# A helical minibinder against Mytilus SLIT2

The starting design is a 76-residue helical minibinder that lies across the strands and neighbouring loops of SLIT2 from Mytilus, possibly a single domain of that protein. All structures and binding effects here come from computation, not laboratory measurement.

Target sequence: MTSIDKSAFDNLPHLKELSLFDNPMKSFQGNIFAPLDELEVLHISHDLLSTYPSESWFDFLNITKVFSYGGPSNGSFAEIFSVMTNLKYLHGENQIHILRNGTFHAFDKTPLRYLKIKSKLMTIEKDTFSPLRLLFSLVIPNARFLKLSNTLPALHVF

Starting binder: MTKRELEKRLDALPEEAIEIKRRAPGLSEEAFQEAMNRVVDAIFEVYERFASEEEVEEALRRAEEAVRRLEEAARR

Predicted complex (target, then binder):
Amino acid sequence: MTSIDKSAFDNLPHLKELSLFDNPMKSFQGNIFAPLDELEVLHISHDLLSTYPSESWFDFLNITKVFSYGGPSNGSFAEIFSVMTNLKYLHGENQIHILRNGTFHAFDKTPLRYLKIKSKLMTIEKDTFSPLRLLFSLVIPNARFLKLSNTLPALHVF
Amino acid sequence: MTKRELEKRLDALPEEAIEIKRRAPGLSEEAFQEAMNRVVDAIFEVYERFASEEEVEEALRRAEEAVRRLEEAARR
Repeated sequence: MTSIDKSAFDNLPHLKELSLFDNPMKSFQGNIFAPLDELEVLHISHDLLSTYPSESWFDFLNITKVFSYGGPSNGSFAEIFSVMTNLKYLHGENQIHILRNGTFHAFDKTPLRYLKIKSKLMTIEKDTFSPLRLLFSLVIPNARFLKLSNTLPALHVF
Repeated sequence: MTKRELEKRLDALPEEAIEIKRRAPGLSEEAFQEAMNRVVDAIFEVYERFASEEEVEEALRRAEEAVRRLEEAARR
């Protein structure tokens, strides 16, 4: 499926969880999520999410959990996360080896509490997590050789 | 319980663990962190792969056991 009909979700106003994982779509053709007033959980490619029209970002106000795969291709999470004022859970599965200062800039006003990063991390730069003021739990699977420049209150490493 | 009801129960457990810690400030940080890690792991496992109802039930049982053990530790 290379595109989704603009009206595809018009009859699903109570949908609470949507997965676009494995979807070959590269961009949105408008604000297709506008009918999903109760959407709370989203599985989506990071780079696809980042293409959503900025004038329609309020479509994601009720999102509490994002499961993001691929990206961020430019090294930082997309600005659309800045409007997700109910977002508590983020799972990022990607090929990032270094979490840099600025990676989480978009979350400065976001109430993110639980973060899981599934990647082959080698380095976390100083102040990488500073925008995540409410972060309670950080899960980094396979991070045995990780060097940390700051101590987190709830670091959980597998 | 329906899958959705199980998920709502699971989603409530982090705040329950936080409340136990608040009511018992002498509770060890290690015990609290262990319980919280198990609860949070269960939530990520359920949602990252569209778990079946049976998988949600099992994750919930593990998370509820972690909270129960935390509550027992808080009473000592």

The binder's helix 2 supplies most contacts, with Phe44 among target Phe67, Tyr89, His91 and Tyr114. From helix 1, Asp11 and Glu15 form salt bridges with target Lys65 and Arg113. Each variant makes swaps in the template, the best design so far, and is compared with it.

## p.Asp41Lys, p.Tyr47Trp, p.Glu48Asp

Binder Asp41 hydrogen-bonds to target His156, Tyr47 rests on target Val41, Lys65 and Phe67, and Glu48 pairs with target Lys116. The predicted call is sharply reduced binding, so the template stays. No reliable pose emerges; a bulkier ring, a shorter acid or the charge reversal could each be responsible.

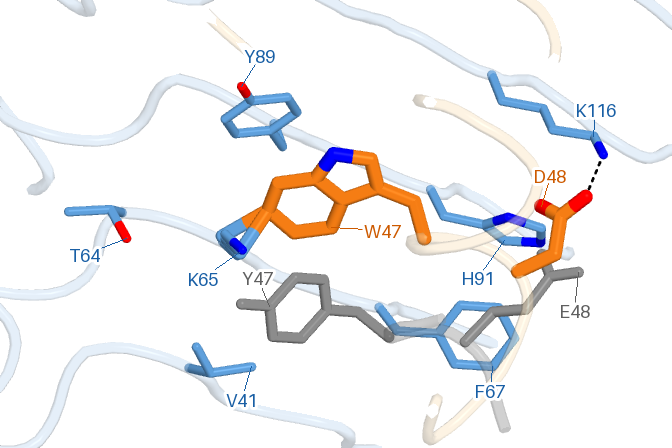
Swaps p.Tyr47Trp and p.Glu48Asp near target Lys65, Phe67 and Lys116, with old side chains gray, new ones orange and target residues blue. Dashes in these pictures mark polar contacts in a single prediction; the description keeps to bonds found in a majority of the models.

## p.Gln33Arg, p.Phe50Arg, p.Arg76Gln

Binder Gln33 grazes target Pro153 and Ala154, loop residue Phe50 lies against target Glu17 and Ser19, and Arg76 has no lasting contact. With these swaps, predicted affinity rises, and the variant becomes the template.

Arg50 hydrogen-bonds to target Ser19 and reaches His43, suggesting that this polar edge suits a hydrogen-bond donor. The other new residues make no stable contact, and binder Val40 loses target Ser137.

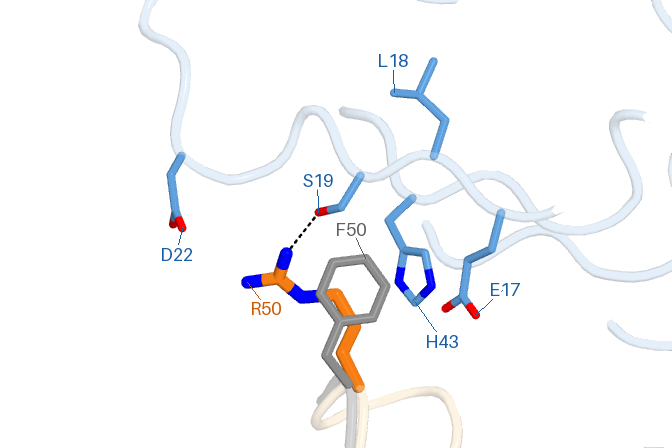
Swap p.Phe50Arg beside target Glu17, Ser19 and His43.

## p.Asp11Trp, p.Ile18Lys, p.Phe44Ser, p.Arg50Phe

Binder Asp11 pairs with target Lys65, Ile18 touches target Phe136, Phe44 fills the aromatic patch, and Arg50 bonds to target Ser19. This variant's modelled hold is far weaker, and it is dropped. Its placement is uncertain, but serine probably leaves a gap where the ring was.

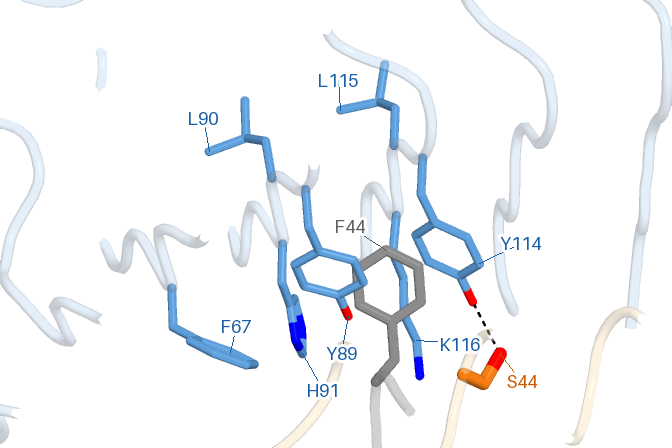
Swap p.Phe44Ser among target Phe67, Tyr89, His91 and Tyr114.

## p.Asp11Ala, p.Pro14Ile, p.Ile18Val, p.Ile43Ala

Besides the contacts of Asp11 and Ile18, these swaps affect binder Pro14 on target Tyr114 and Ile43 on target Tyr89. If you make them, predicted binding drops steeply; the template stands. There is no trustworthy pose, though losing a salt bridge while trimming hydrophobic side chains is a plausible cause.

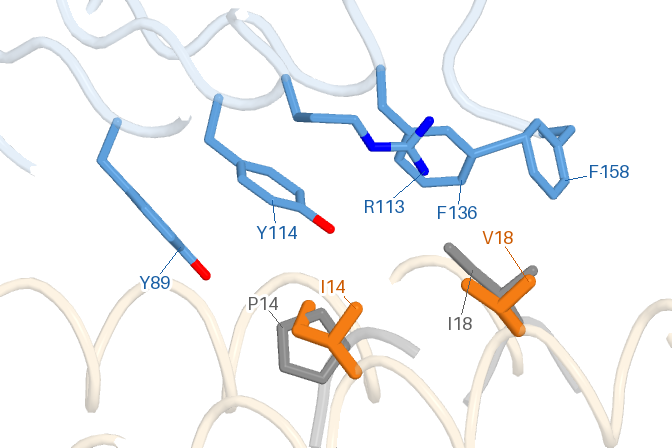
Swaps p.Pro14Ile and p.Ile18Val, overlaid on the template's pose, near target Arg113, Tyr114 and Phe136.

## p.Phe32Leu, p.Asp41Asn, p.Phe44Met, p.Glu48Lys

Binder Phe32 leans on target Phe136, Asp41 now lacks a regular partner, Phe44 is central, and Glu48 bonds to target His91 and Lys116. The prediction is much poorer binding, and nothing is kept. With no dependable pose, one can only suspect the lost rings or repulsion between binder Lys48 and target Lys116.

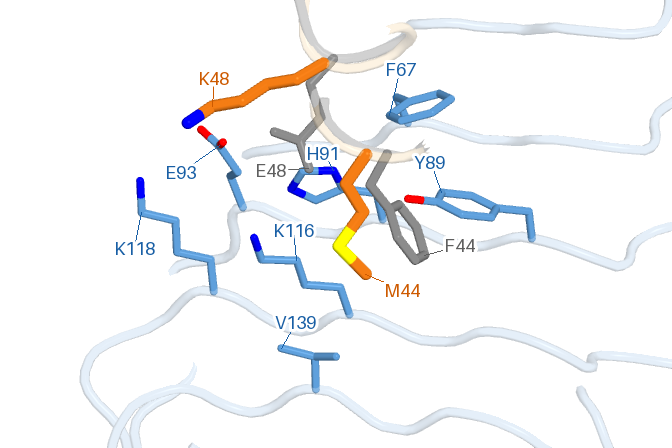
Swaps p.Phe44Met and p.Glu48Lys near target Phe67, His91 and Lys116.

## p.Ile18Thr, p.Glu29Gly, p.Phe44His, p.Glu48Met

Binder Ile18 meets target Phe136, Glu29 has no settled contact, and Phe44 and Glu48 share target Phe67, His91 and Lys116. With these swaps in, computed affinity falls a long way, leaving the template unchanged. The pose is unresolved. Histidine may be too polar for the patch, and glycine may loosen helix 2.

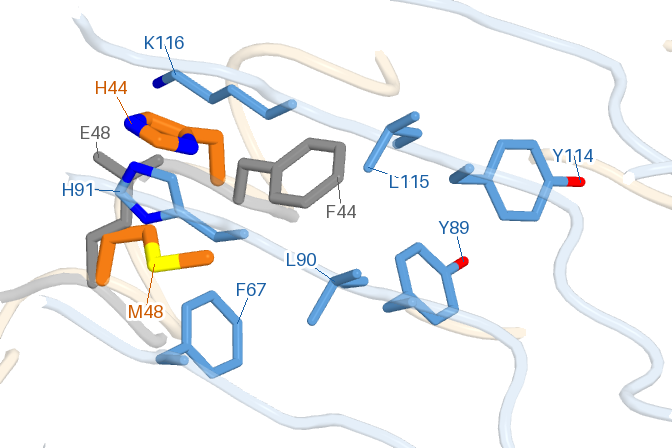
Swaps p.Phe44His and p.Glu48Met, overlaid on the template's pose, near target Phe67, His91 and Lys116.

## p.Ile18Glu, p.Asn37Asp, p.Asp41Glu, p.Glu48Leu

Binder Ile18 touches target Phe136 and Glu48 pairs with target Lys116, while Asn37 and Asp41 have no consistent partners. This variant's predicted hold is stronger, making it the new template.

Binder Glu18 forms a salt bridge with target Arg113. The longer Glu41 takes over the bridge to target Lys116, while Leu48 covers target Phe67 and His91. Asp37 stays unengaged, but binder Arg33 now lies against target Phe136 and hydrogen-bonds to its backbone. Matching acids to bases and leucine to rings likely helps, though no swap is isolated.

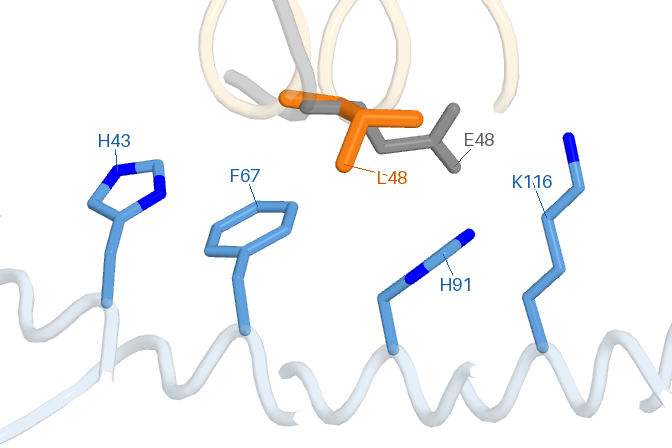
Swap p.Glu48Leu near target Phe67, His91 and Lys116.

## p.Glu18Val, p.Glu41Lys, p.Phe44Leu, p.Arg50Ser

Binder Glu18 and Glu41 pair with target Arg113 and Lys116, Phe44 occupies the aromatic patch, and Arg50 bonds to target Ser19. If you make these swaps, expected binding plunges, so they are discarded. No convincing pose results; removing both bridges and putting lysine near target Lys116 probably contributes.

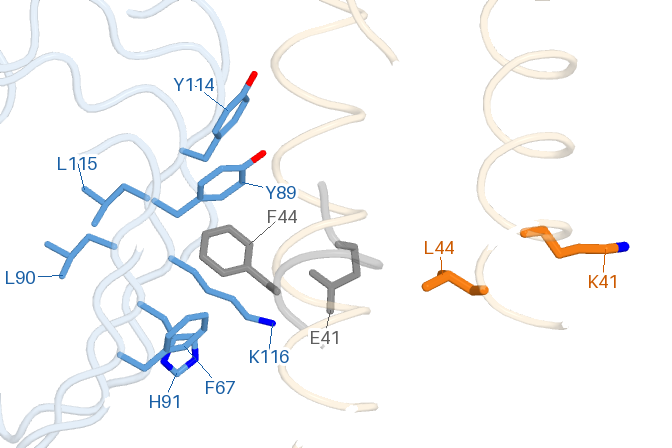
Swaps p.Phe44Leu and p.Glu41Lys, overlaid on the template's pose, near target Phe67, Tyr114 and Lys116.

## p.Ile43Val, p.Phe44Val

Binder Ile43 and Phe44 both press on target Tyr89, with Phe44 spanning the surrounding rings too. The predicted call is greatly reduced binding, and the template remains. The binder cannot be placed reliably. Both valines remain hydrophobic, which suggests that size and shape matter here.

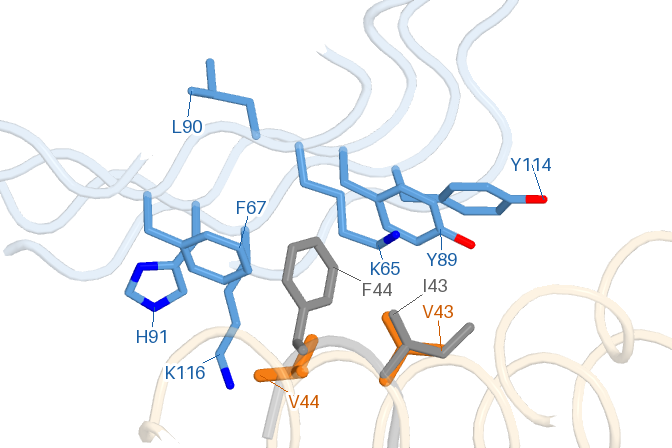
Swaps p.Phe44Val and p.Ile43Val, overlaid on the template's pose, near target Phe67, Tyr89 and Tyr114.

## p.Glu7Val, p.Met36Ile

Binder Glu7 sits near the like-charged target Glu17, and Met36 touches target Phe136. With this pair, modelled affinity falls, and neither swap is retained.

Val7 makes no lasting contact, while Ile36 touches target Tyr114 and Phe136. Binder Glu18 and Asp37 gain hydrogen bonds to target Tyr114 and Ser137, but Arg4 loses target Lys16, and Arg50 stops nestling against target Ser19 and His43. The binder may shift toward one end of the site at the other's expense.

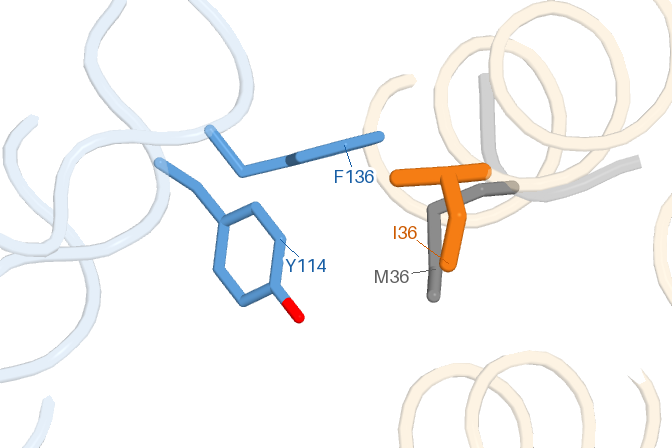
Swap p.Met36Ile beside target Tyr114 and Phe136.

## p.Glu7Leu, p.Leu70Ile

Binder Glu7 still faces target Glu17, and Leu70 in helix 3 has no regular target contact. This variant's computed hold is stronger, and it becomes the template.

Neither new residue engages the target steadily, so direct contacts do not explain the gain. Relieving charge repulsion may help, but the previous variant did that too and fared worse, so the accompanying swap or the shape at position 7 may also matter.

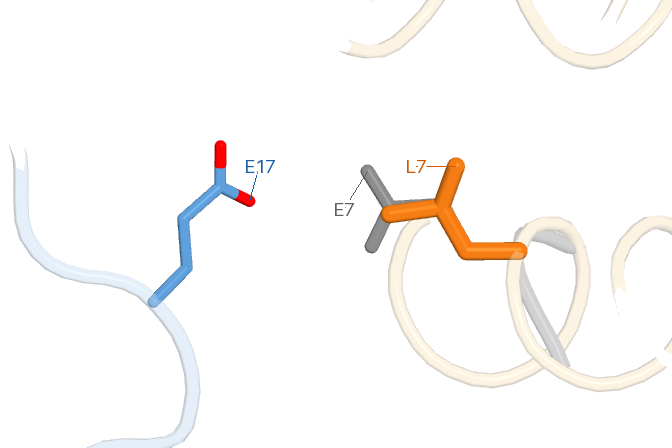
Swap p.Glu7Leu near target Glu17.

## p.Pro14Val, p.Phe32Trp, p.Arg33Val, p.Tyr47Lys

Binder Pro14 brushes target Tyr89 and Tyr114, Phe32 and Arg33 meet target Phe136, and Tyr47 covers target Val41, Lys65 and Phe67. If you make these swaps, predicted binding falls heavily; the template is kept. The pose is indeterminate, but Lys47 would replace a ring with positive charge beside target Lys65.

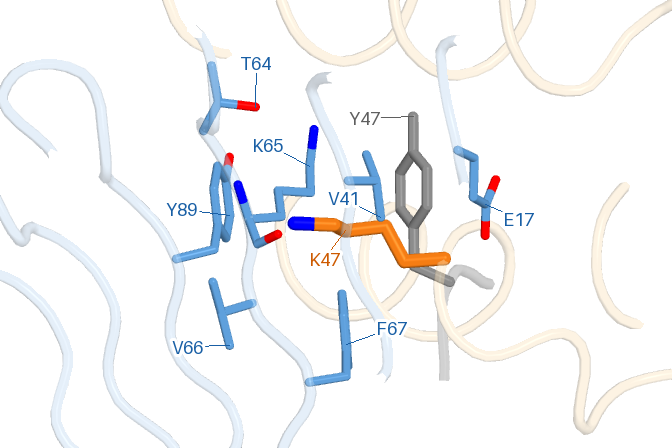
Swap p.Tyr47Lys, overlaid on the template's pose, near target Val41, Lys65 and Phe67.

## p.Pro14Gly, p.Glu41Leu

Binder Pro14 only skims target Tyr89 and Tyr114, whereas Glu41 pairs with target Lys116. The prediction is far weaker binding, so the pair is set aside. No firm pose appears. Leucine cannot form the salt bridge, and glycine may make helix 1 too flexible.

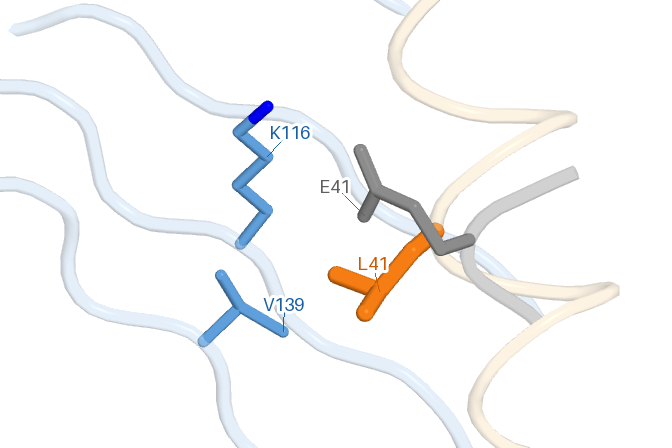
Swap p.Glu41Leu near target Lys116 and Val139.

## p.Phe32Tyr, p.Asp37His, p.Glu41Asn, p.Tyr47Glu

Binder Phe32 touches target Phe136, Asp37 now hydrogen-bonds to target His156, Glu41 pairs with target Lys116, and Tyr47 covers target Val41, Lys65 and Phe67. With these swaps, expected affinity drops sharply, and the template stays. Placement is doubtful, but any attraction of Glu47 to target Lys65 apparently cannot offset the combined losses.

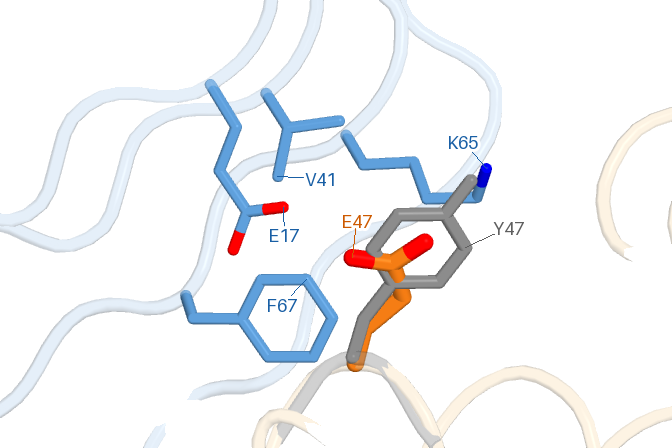
Swap p.Tyr47Glu near target Val41, Lys65 and Phe67.

## p.Arg33Phe, p.Met36Leu, p.Phe44Ser, p.Tyr47His

Binder Arg33 and Met36 lie against target Phe136, Met36 also reaches target Tyr114, and Phe44 and Tyr47 flank target Phe67. This variant's predicted hold is much weaker, and it is not adopted. There is no credible pose; shrinking both aromatic residues probably strips away central packing.

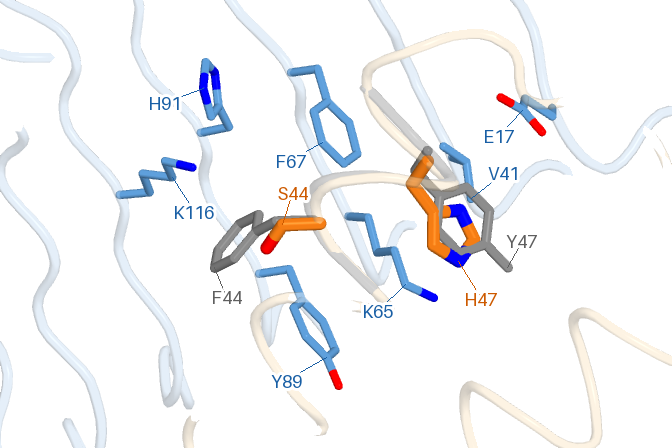
Swaps p.Phe44Ser and p.Tyr47His, overlaid on the template's pose, near target Phe67, Tyr89 and His91.

## p.Arg33Leu, p.Phe44Leu

Binder Arg33 bonds to the backbone of target Phe136, and Phe44 spans the aromatic patch. If you make both swaps, modelled binding goes far down, so the template is retained.

Leu33 touches target Phe136 and Leu146 but lacks the hydrogen bond. Leu44 keeps target Phe67, Tyr89 and Lys116 while losing Leu90, His91, Tyr114 and Leu115. Binder Met36 also loses target Tyr114, although Tyr47 gains a backbone hydrogen bond with target His43. Leucine seems too small to span the patch, though either swap may contribute.

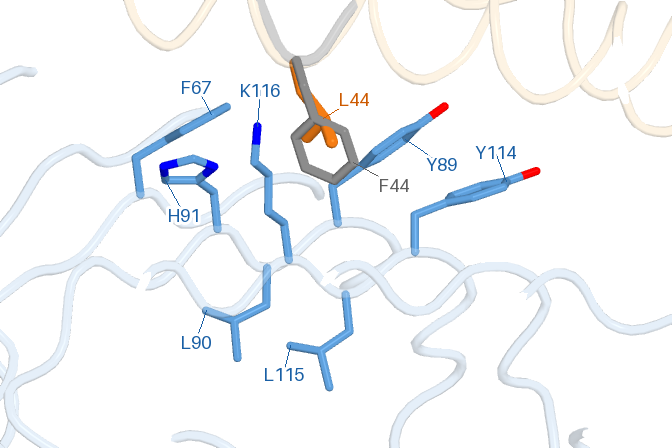
Swap p.Phe44Leu among target Phe67, Tyr89, His91 and Tyr114.

## The final design and what the target wants

The best design is the p.Glu7Leu, p.Leu70Ile variant, which inherits p.Ile18Glu, p.Gln33Arg, p.Asn37Asp, p.Asp41Glu, p.Glu48Leu, p.Phe50Arg and p.Arg76Gln. It is predicted to bind far better than the start, with a confidently modelled interface.

Final binder: MTKRELLKRLDALPEEAEEIKRRAPGLSEEAFREAMDRVVEAIFEVYLRRASEEEVEEALRRAEEAVRRIEEAARQ

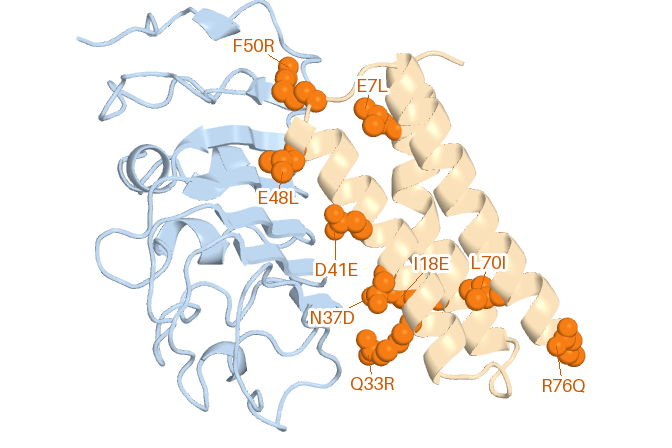
The whole final complex, with the target pale blue, the binder pale orange and side chains that differ from the start as orange spheres.

The predictions favor a hydrophobic centre on binder helix 2: aromatic Phe44 and Tyr47, flanked by Val40, Ile43 and Leu48, with Phe32 and Met36 against target Phe136. Around it, they favor acids at binder positions 11, 18 and 41, facing target Lys65, Arg113 and Lys116. Binder Arg33 and Arg50 add long polar side chains at the edges, and Asp37 bonds to target His156.

They disfavor replacing Phe44, Tyr47 or Pro14, putting lysine near target Lys116, and giving up the salt bridge to that residue. Because swaps always came in groups, these preferences are inferred from recurring patterns, and no position is tested alone.